# Substitutions in a minibinder against ParB

The starting design is a 63-residue helical minibinder that rests its second and third helices and its C-terminal tail against the chromosome partitioning protein ParB from Burkholderiaceae. All structures and binding effects described here are computed, and none has been tested by experiment.

Target sequence: MSTRYSRLIAPDREKFLDLLRREAQNRKKANPGQILSVYQNELAKSYSYSNWSMMHRHVSRMKQSQFDDFCSKVLANLRTNVANISLREQRPKVKCALFSPNIGYVAREFKDGDPQAIVLADATKIKAEMESNDVYYYNAGKVHMHKGYLKSGLFEIPLVAPRSEYLHWIEGFHQVNAAIELGMKVIPVGTSLALAQELKSLVGTANPTGSREQFDFSGCEATVM

Starting binder sequence: MQEKLELLRKKLEEFHAMDEVEKEDFKKVVKLFKEVEKVMPDNPEFKKLERLFEKIYHRNFGR

Predicted structure:
């Protein structure tokens, strides 16, 4: 176990990012042959960001409670057996974006400034909730468009809110249909943090940790569950 | 408030019958919808109109 992280304190964001930059430098020293940005990007990817710049931006902008939790997890990981990172062939991940509803409509379940969450949904369960919704419809042209986005590695996350009588579907019928038609077994679905456990109970995948690696949430200001 | 509920019903039924709904016209109904929702969210007629509102929204403005 490396002792160089045993005395680490939960720093402010700039000091935290400097710690991670120094970790990348140390990995380069231990395994030369790649430029520093490769090690920086590999470090960011190990925490589910597409690259260093996106991680840096998200850490700089996330809410304090999100930062405290992220910082604690990263520091705990750095205090354990951290092997030298070698360059690996990167499998493409689906880059996800939180969806902003059209025309500025904000459902009553979302208060201004509320934290958002992403639930990794079982495709069969979210499909059943979608198809049982009395406002559901299929639009082949829009589904085709979203299939094109997915084939390019891009996914706009659906936005929903559980209610007592039904799942309120704010946006995302076309994205879910596109994902299902391309054979995805797990589909990221967005909601408010306050509703995330309820959504997870309705549609959550049995294997969220294993499924998370298929997706890049670095552009999402949201808690992944 | 009953007058606003009836106005909301009339506007939503008009939009439901249209082939295309103009974005600026619908935004005015969003405002009226939120006003009625604030006062009577549990009213059975409002709940029916809420479902109609969602249907119109998805068919015209869903992405």
């Amino acid at each position: 176990m490396s002792t160089r992280y045993s005395r680490l304190i939960a720093p402010d964001r700039e000091k935290f990012l400097d710690l991670l930059r120094r970790e990348a430098q140390n990995r380069k020293k231990a395994n030369p042959g790649q430029i520093l940005s490769v090690y920086q990007n590999e470090l960011a990817k190990s925490y589910s960001y597409s690259n260093w710049s996106m991680m840096h931006r998200h850490v700089s902008r996330m809410k304090q409670s999100q930062f405290d939790d992220f910082c604690s997890k990263v520091l705990a990981n750095l205090r354990t057996n951290v092997a030298n990172i070698s360059l690996r062939e990167q499998r493409p991940k689906v880059k996800c974006a939180l969806f902003s509803p059209n025309i500025g409509y904000v459902a009553r379940e979302f208060k201004d400034g509320d934290p958002q969450a992403i639930v990794l949904a079982d495709a069969t369960k979210i499909k059943a909730e979608m198809e049982s919704n009395d406002v559901y419809y299929y639009n082949a042209g829009k589904v085709h468009m979203h299939k094109g986005y997915l084939k390019s590695g891009l996914f706009e996350i659906p936005l929903v809110a559980p209610r007592s009588e039904y799942l309120h579907w704010i946006e995302g019928f076309h994205q879910v249909n596109a994902a299902i038609e391309l054979g995805m077994k797990v589909i990221p679905v967005g909601t408010s943090l306050a509703l995330a456990q309820e959504l997870k109970s309705l549609v959550g995948t049995a294997n969220p940790t294993g499924s998370r690696e298929q997706f890049d949430f670095s552009g999402c200001e949201a808690t992944v569950m | 408030m009953q007058e606003k509920l009836e106005l909301l019903r009339k506007k939503l039924e008009e939009f439901h019958a249209m082939d295309e709904v103009e974005k600026e016209d619908f935004k005015k109904v969003v405002k009226l919808f939120k006003e009625v929702e604030k006062v009577m969210p549990d009213n059975p007629e409002f709940k029916k109109l809420e479902r109609l509102f969602e249907k119109i929204y998805h068919r015209n403005f869903g992405r």

Helix 2 lies along the target loop containing Ile103 and Tyr105. Helix 3 sets Tyr57 and His58 against the target strand around Trp169 and Glu171, and Arg63 in the tail pairs with target Glu156. Below, residues numbered up to 63 belong to the binder, and all higher numbers belong to ParB.

## H16Y and K23I

His16 in helix 1 makes no lasting target contact, while Lys23 in helix 2 rests against target Ile103. What happens when they become tyrosine and isoleucine?

Predicted affinity stays about the same, so the starting design is kept. Tyr16 does not engage ParB, and Ile23 still meets Ile103, suggesting that either side chain supplies enough nonpolar surface. Binder Tyr57 and Phe61 lose hydrogen bonds to target Asn102 at no evident cost.

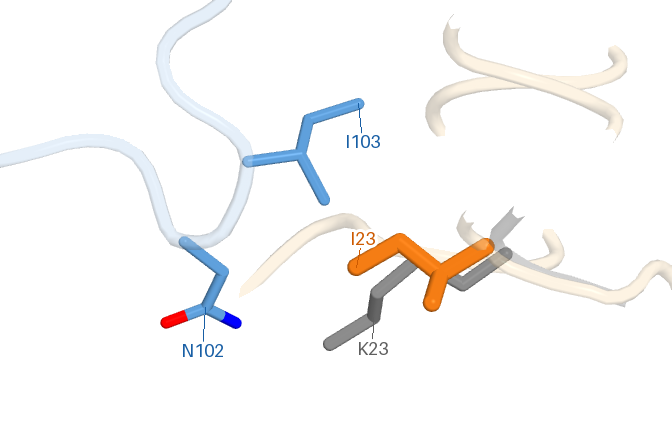
K23I beside target Asn102 and Ile103, with the old side chain in gray, the new one in orange and target residues in blue. Only one of the repeated predictions is pictured each time, with dashes for its possible hydrogen bonds; the text follows the consensus of the predictions, so the two can differ.

## G62I

Gly62 in the tail hydrogen-bonds through its backbone to target Lys142. How does isoleucine fare here?

The substitution is predicted to destabilize the complex and is dropped. The variant cannot be placed reliably, so its contacts are unknown. A bulky, branched side chain may crowd the site or restrict the tail's backbone.

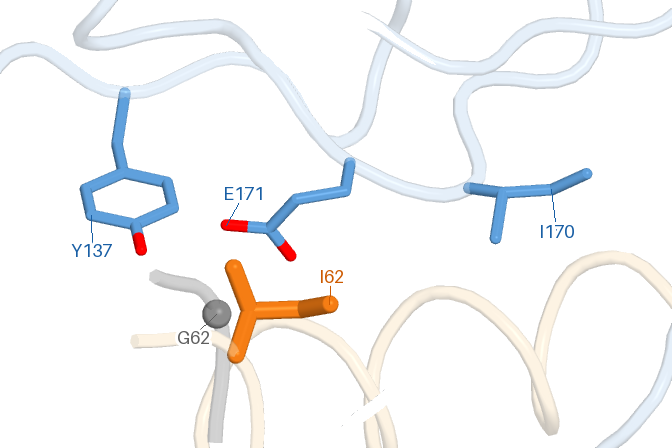
G62I near target Tyr137, Ile170 and Glu171.

## P41H

Pro41, in the loop between helices 2 and 3, has no persistent contact with ParB. Does histidine make a difference?

Predicted affinity hardly moves, and the starting design stays. His41 only grazes target Arg108, probably too lightly to matter.

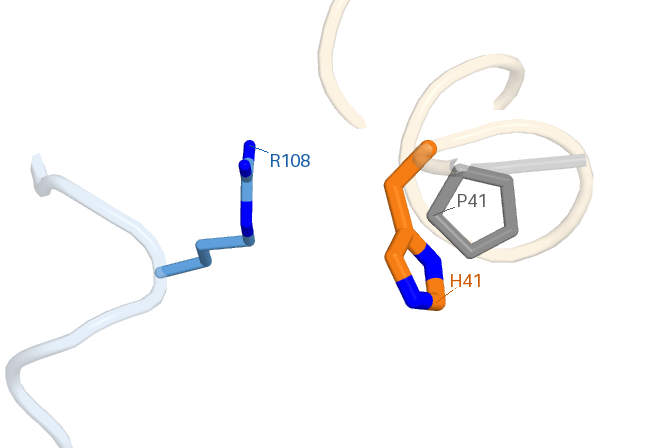
P41H beside target Arg108.

## K34M

Lys34 in helix 2 donates a hydrogen bond to the backbone of target Val106. What follows from exchanging it for methionine?

Predicted affinity rises, making this variant the best design so far. Met34 lies against target Tyr105 and Val106, and binder Val30 and Phe33 now also touch Tyr105. This hydrophobic cluster appears to outweigh the lost hydrogen bond and the contacts given up at target Asn102.

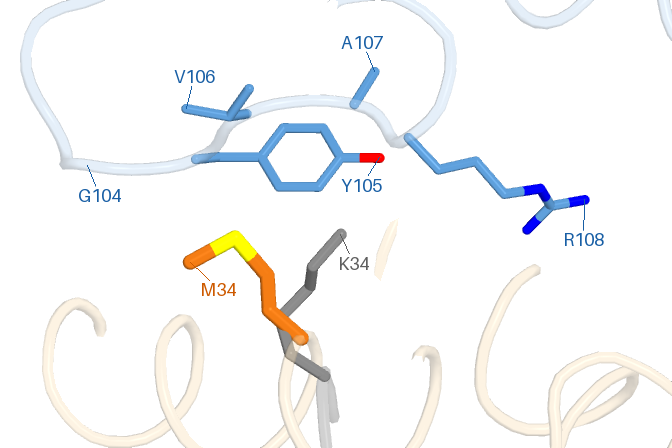
K34M along the target segment from Gly104 to Arg108.

## K27V

With Met34 in place, Lys27 in helix 2 leans on target Ile103. What does the shorter, nonpolar valine do?

It leaves predicted affinity essentially unchanged and is not adopted. Val27 keeps the Ile103 contact, and binder Lys23 gains a hydrogen bond to the backbone of target Asn102. The charge at position 27 seems dispensable.

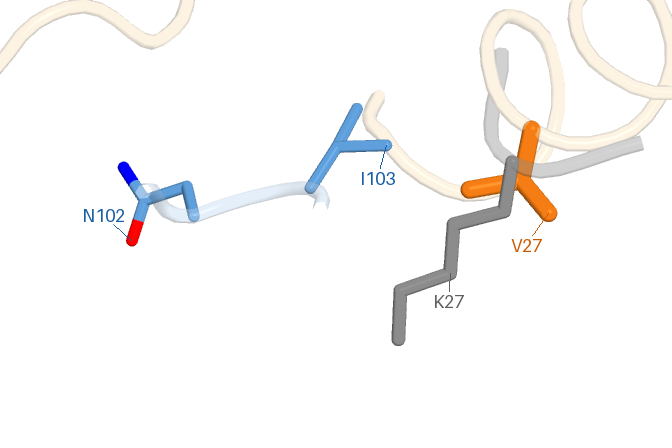
K27V beside target Asn102 and Ile103.

## K27R

What if the same Lys27, resting on target Ile103, becomes arginine instead?

The complex is predicted to be about as stable as before, so lysine stays. Arg27 still touches Ile103 and adds a hydrogen bond to the Asn102 backbone. Such a bond may gain little because it replaces bonds to water.

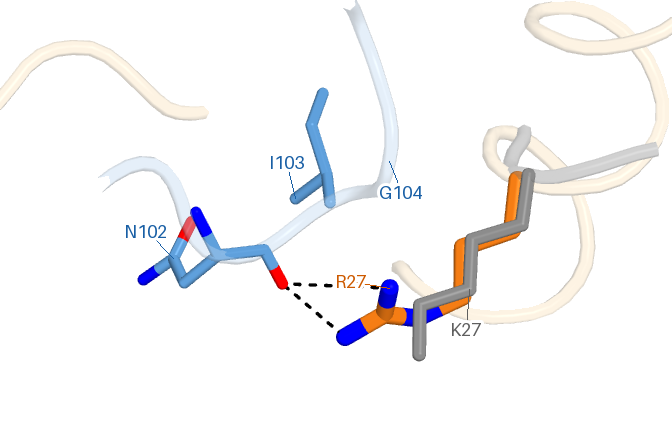
K27R near target Asn102, Ile103 and Gly104.

## K23R and R51K

Lys23 contacts target Ile103. Arg51 in helix 3 forms a salt bridge with target Asp134, hydrogen-bonds to Asn133 and Tyr166, and lies against Tyr166. How does swapping these basic residues play out?

There is no clear change in predicted affinity, and neither substitution is kept. Arg23 retains Ile103 and adds hydrogen bonds to Asn102, while Lys51 holds only the salt bridge. Gain and loss may cancel, or both may be small.

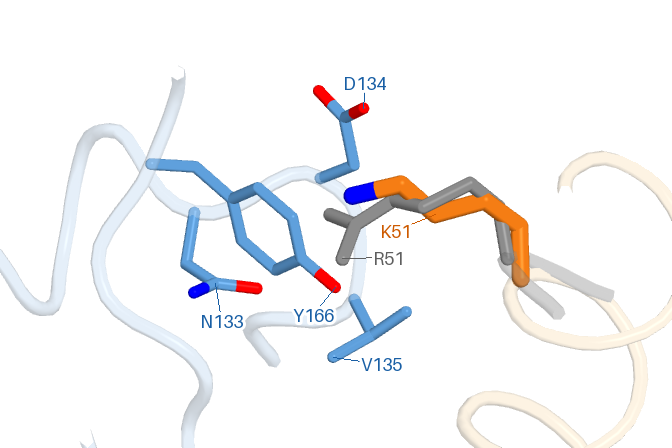
R51K among target Asn133, Asp134, Val135 and Tyr166.

## H58S and G62K

His58 in helix 3 sits among target Tyr137, Trp169 and Phe173, with hydrogen bonds to Tyr137 and the Trp169 backbone. Gly62 bonds to target Lys142. What is the effect of serine at 58 together with lysine at 62?

Predicted affinity falls, and the pair is discarded. Ser58 engages Val135 but gives up the aromatic packing. Lys62 reaches Glu171, Phe173 and the Trp169 backbone, while binder Tyr57 loses its hold on Glu171. Lysine seems to occupy part of histidine's site without making up for it, though the two effects cannot be separated.

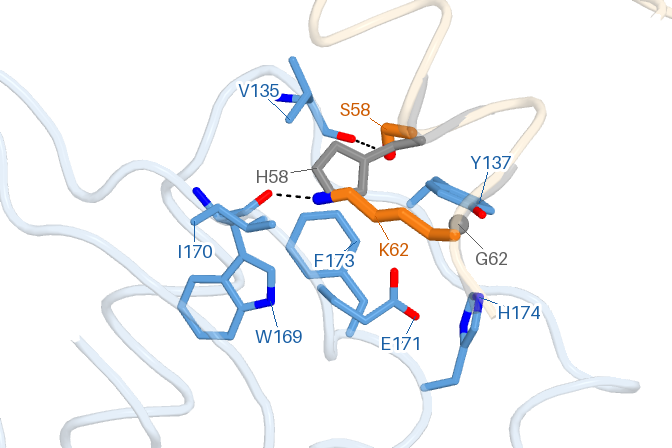
H58S and G62K with target residues including Val135, Tyr137, Trp169, Glu171 and Phe173.

## V30E

Val30 in helix 2 touches the ring of target Tyr105. How does the interface respond to glutamate?

V30E is predicted to destabilize the complex, so valine remains. Glu30 still contacts Tyr105 and hydrogen-bonds to the backbones of Gly104 and Tyr105. However, binder Met34 leaves Val106, and Arg51 loses its hydrogen bond to Tyr166. Partly burying a charge probably costs more than the new bonds return.

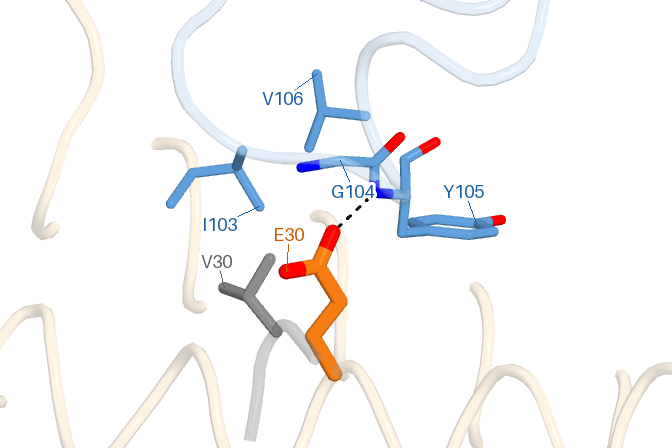
V30E beside target Ile103, Gly104, Tyr105 and Val106.

## E37M

Glu37 in helix 2 lies against target Arg108 and forms a salt bridge with it. What does methionine do in its place?

With methionine, predicted affinity falls, and the variant is set aside. Met37 touches Arg108 but cannot pair with its charge, and binder Val30 and Met34 lose Tyr105. These losses likely exceed the gains, which include a bond from the Pro41 backbone to Arg108.

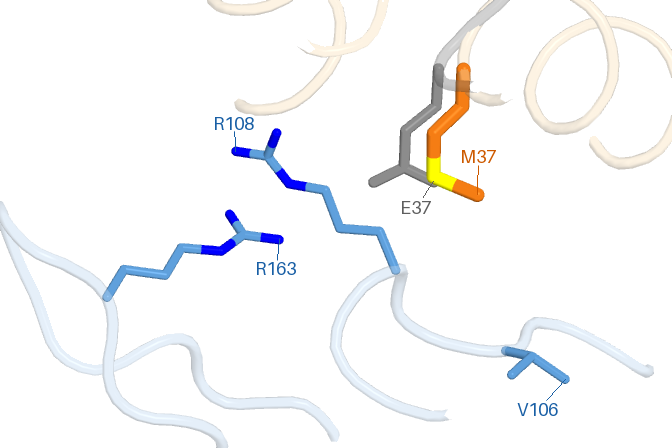
E37M near target Val106, Arg108 and Arg163.

## K27T and F53V

Lys27 meets target Ile103, and Phe53 in helix 3 meets target Tyr105. What happens when they shrink to threonine and valine?

Together they are predicted to destabilize the complex and are not carried forward. Thr27 has no consistent target contact. Val53 still reaches Tyr105, but binder Tyr57 replaces Met34 against Val106, and Arg63 loses its bond to target Ser100. Since position 27 tolerates valine, the missing phenyl ring is the likelier cause, although threonine may contribute.

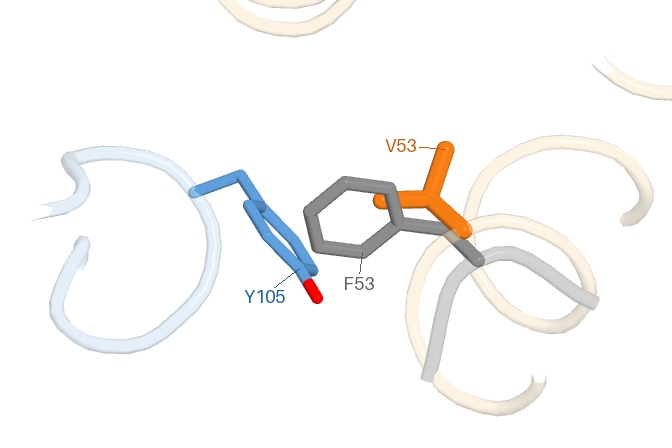
F53V beside target Tyr105.

## E50Y and R63I

Glu50 in helix 3 forms salt bridges with target Arg108 and Arg163. The terminal Arg63 pairs with target Glu156, touches Phe99, and hydrogen-bonds to Ser100, His146 and Glu171. How do tyrosine at 50 and isoleucine at 63 fare?

Predicted affinity falls sharply, and both charged residues stay. No trustworthy bound arrangement emerges. Removing salt bridges from separate parts of the interface is a plausible cause, but the share of each substitution is unknown.

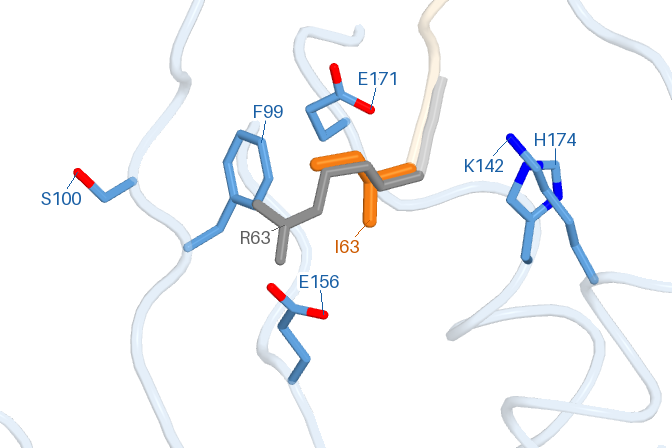
R63I with target residues including Phe99, Ser100, Glu156 and Glu171.

## V30T and G62S

Val30 contacts target Tyr105, and the Gly62 backbone bonds to target Lys142. What comes of placing a small hydroxyl-bearing side chain at each?

The pair is predicted to stabilize the complex and joins K34M in the best design so far. Thr30, uncharged and shaped like valine, stays on Tyr105. Ser62 keeps the Lys142 bond and adds one to target His174. Binder Lys23 leaves Ile103, and Arg51 loses its hydrogen bond to Tyr166. Serine may help by adding a bond with little bulk, but neither substitution is tried alone.

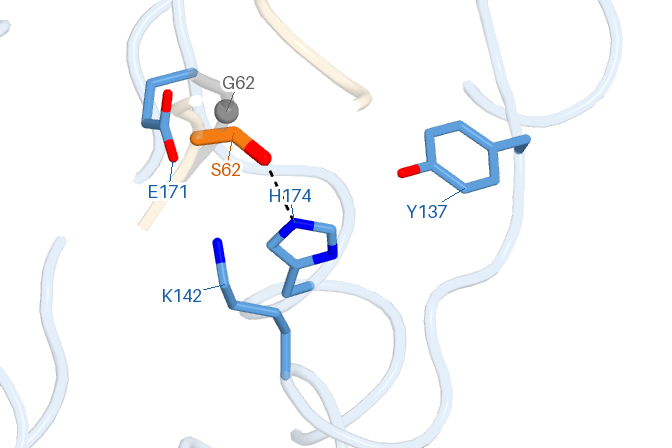
G62S among target Tyr137, Lys142, Glu171 and His174.

## P41H alongside V30T, K34M and G62S

In the best design so far, Pro41 just brushes target Arg108. What does histidine do in this setting?

This time predicted affinity rises, and His41 is carried forward. It now packs against Arg108. Binder Arg51 regains its bond to Tyr166 and Arg63 settles against Glu171, although the Lys47 salt bridge to Glu165 and the Arg63 bond to So100 disappear. The intervening substitutions may have positioned the loop so that histidine can reach its partner.

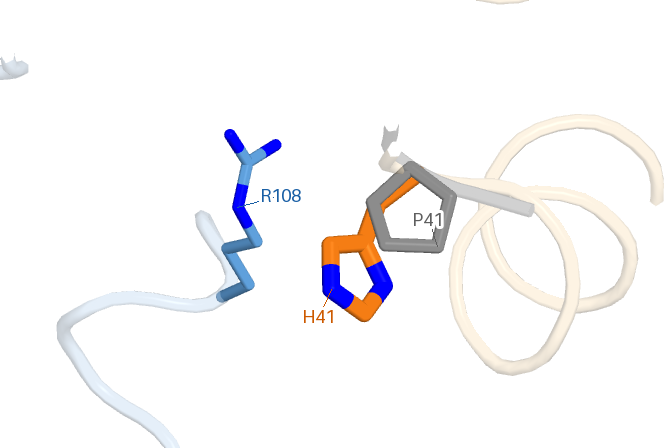
P41H next to target Arg108.

## K38A and E54M

Lys38 in helix 2 has no regular partner on ParB. Glu54 in helix 3 now touches target Val135 and His168 and hydrogen-bonds to Tyr166 and His168. What results from alanine at 38 and methionine at 54?

The substitutions are predicted to stabilize the complex, and both are kept. Met54 fits among target Tyr105, Val135, His168 and Ile170, while binder Glu50 picks up contacts with Tyr166 and His168. Hydrogen bonds from Arg51 to Tyr166 and from His58 to Tyr137 are lost. Because Ala38 stays off the interface, methionine's broader nonpolar packing is the likelier explanation, though an indirect effect of alanine remains possible.

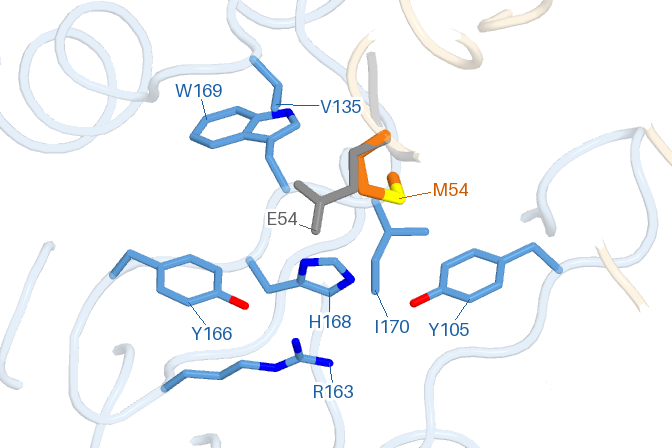
E54M with target residues including Tyr105, Val135, His168 and Ile170.

## R51E and S62R

Arg51 pairs with target Asp134, bonds to Asn133 and rests on Tyr166. Ser62 bonds to target Lys142 and His174. What happens with glutamate at 51 and arginine at 62?

Predicted affinity falls steeply, and the variant is rejected. Its placement is too uncertain to assign contacts. Glu51 would probably repel Asp134, and Arg62 may crowd the tail, so either or both could be responsible.

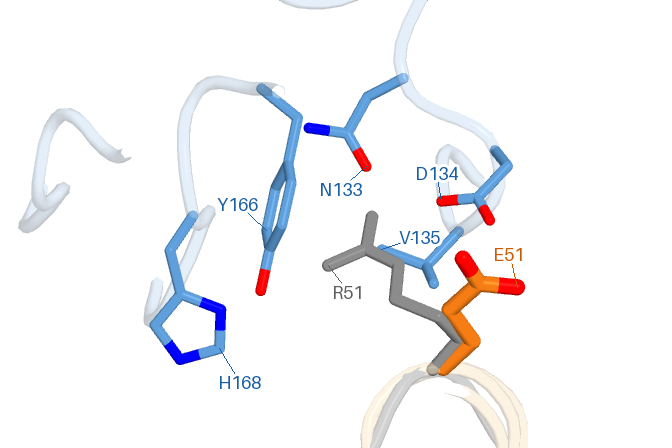
R51E, with the variant laid onto the earlier design's pose, near target Asn133, Asp134, Val135, Tyr166 and His168.

## V30T, K34M, P41H, K38A, E54M and G62S together

The best design overall carries these six substitutions. Its predicted affinity is far above that of the start, and its interface is modeled with confidence.

Final binder sequence: MQEKLELLRKKLEEFHAMDEVEKEDFKKVTKLFMEVEAVMHDNPEFKKLERLFMKIYHRNFSR

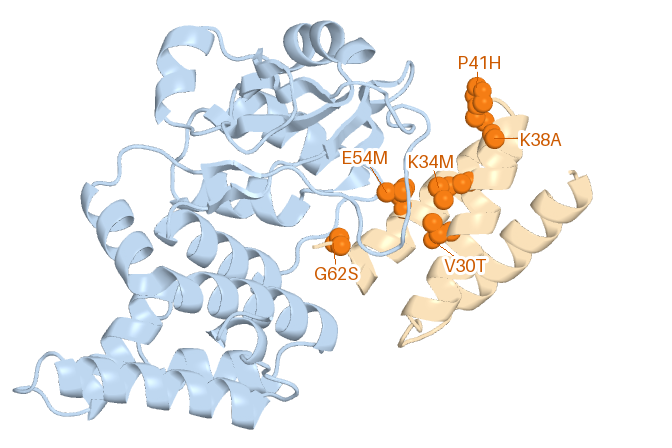
The final complex, with the target in pale blue, the binder in pale orange and the side chains that differ from the start as orange spheres.

## What ParB wants from a binder

The predictions favor a largely nonpolar center around target Tyr105: methionine at binder positions 34 and 54, phenylalanine at 33 and 53, and a small uncharged residue at 30. Beside it, the rings of binder Tyr57 and His58 cover target Ile103, Trp169, Glu171 and Phe173.

Around that center, they favor complementary charges. Binder Glu37 and Glu50 face target Arg108 and Arg163, a basic residue at 51 faces Asp134, and Arg63 faces Glu156. Serine suits position 62, and histidine at 41 is favored once other substitutions are in place. Positions 23 and 27 accept several side chains with little predicted effect.

The predictions argue against glutamate at 30, loss of the charge at 37, and isoleucine at 62. With less certainty, since the evidence comes from paired substitutions, they also disfavor shrinking Phe53 or His58, neutralizing Glu50 or Arg63, reversing the charge at 51, and placing a long basic side chain at 62.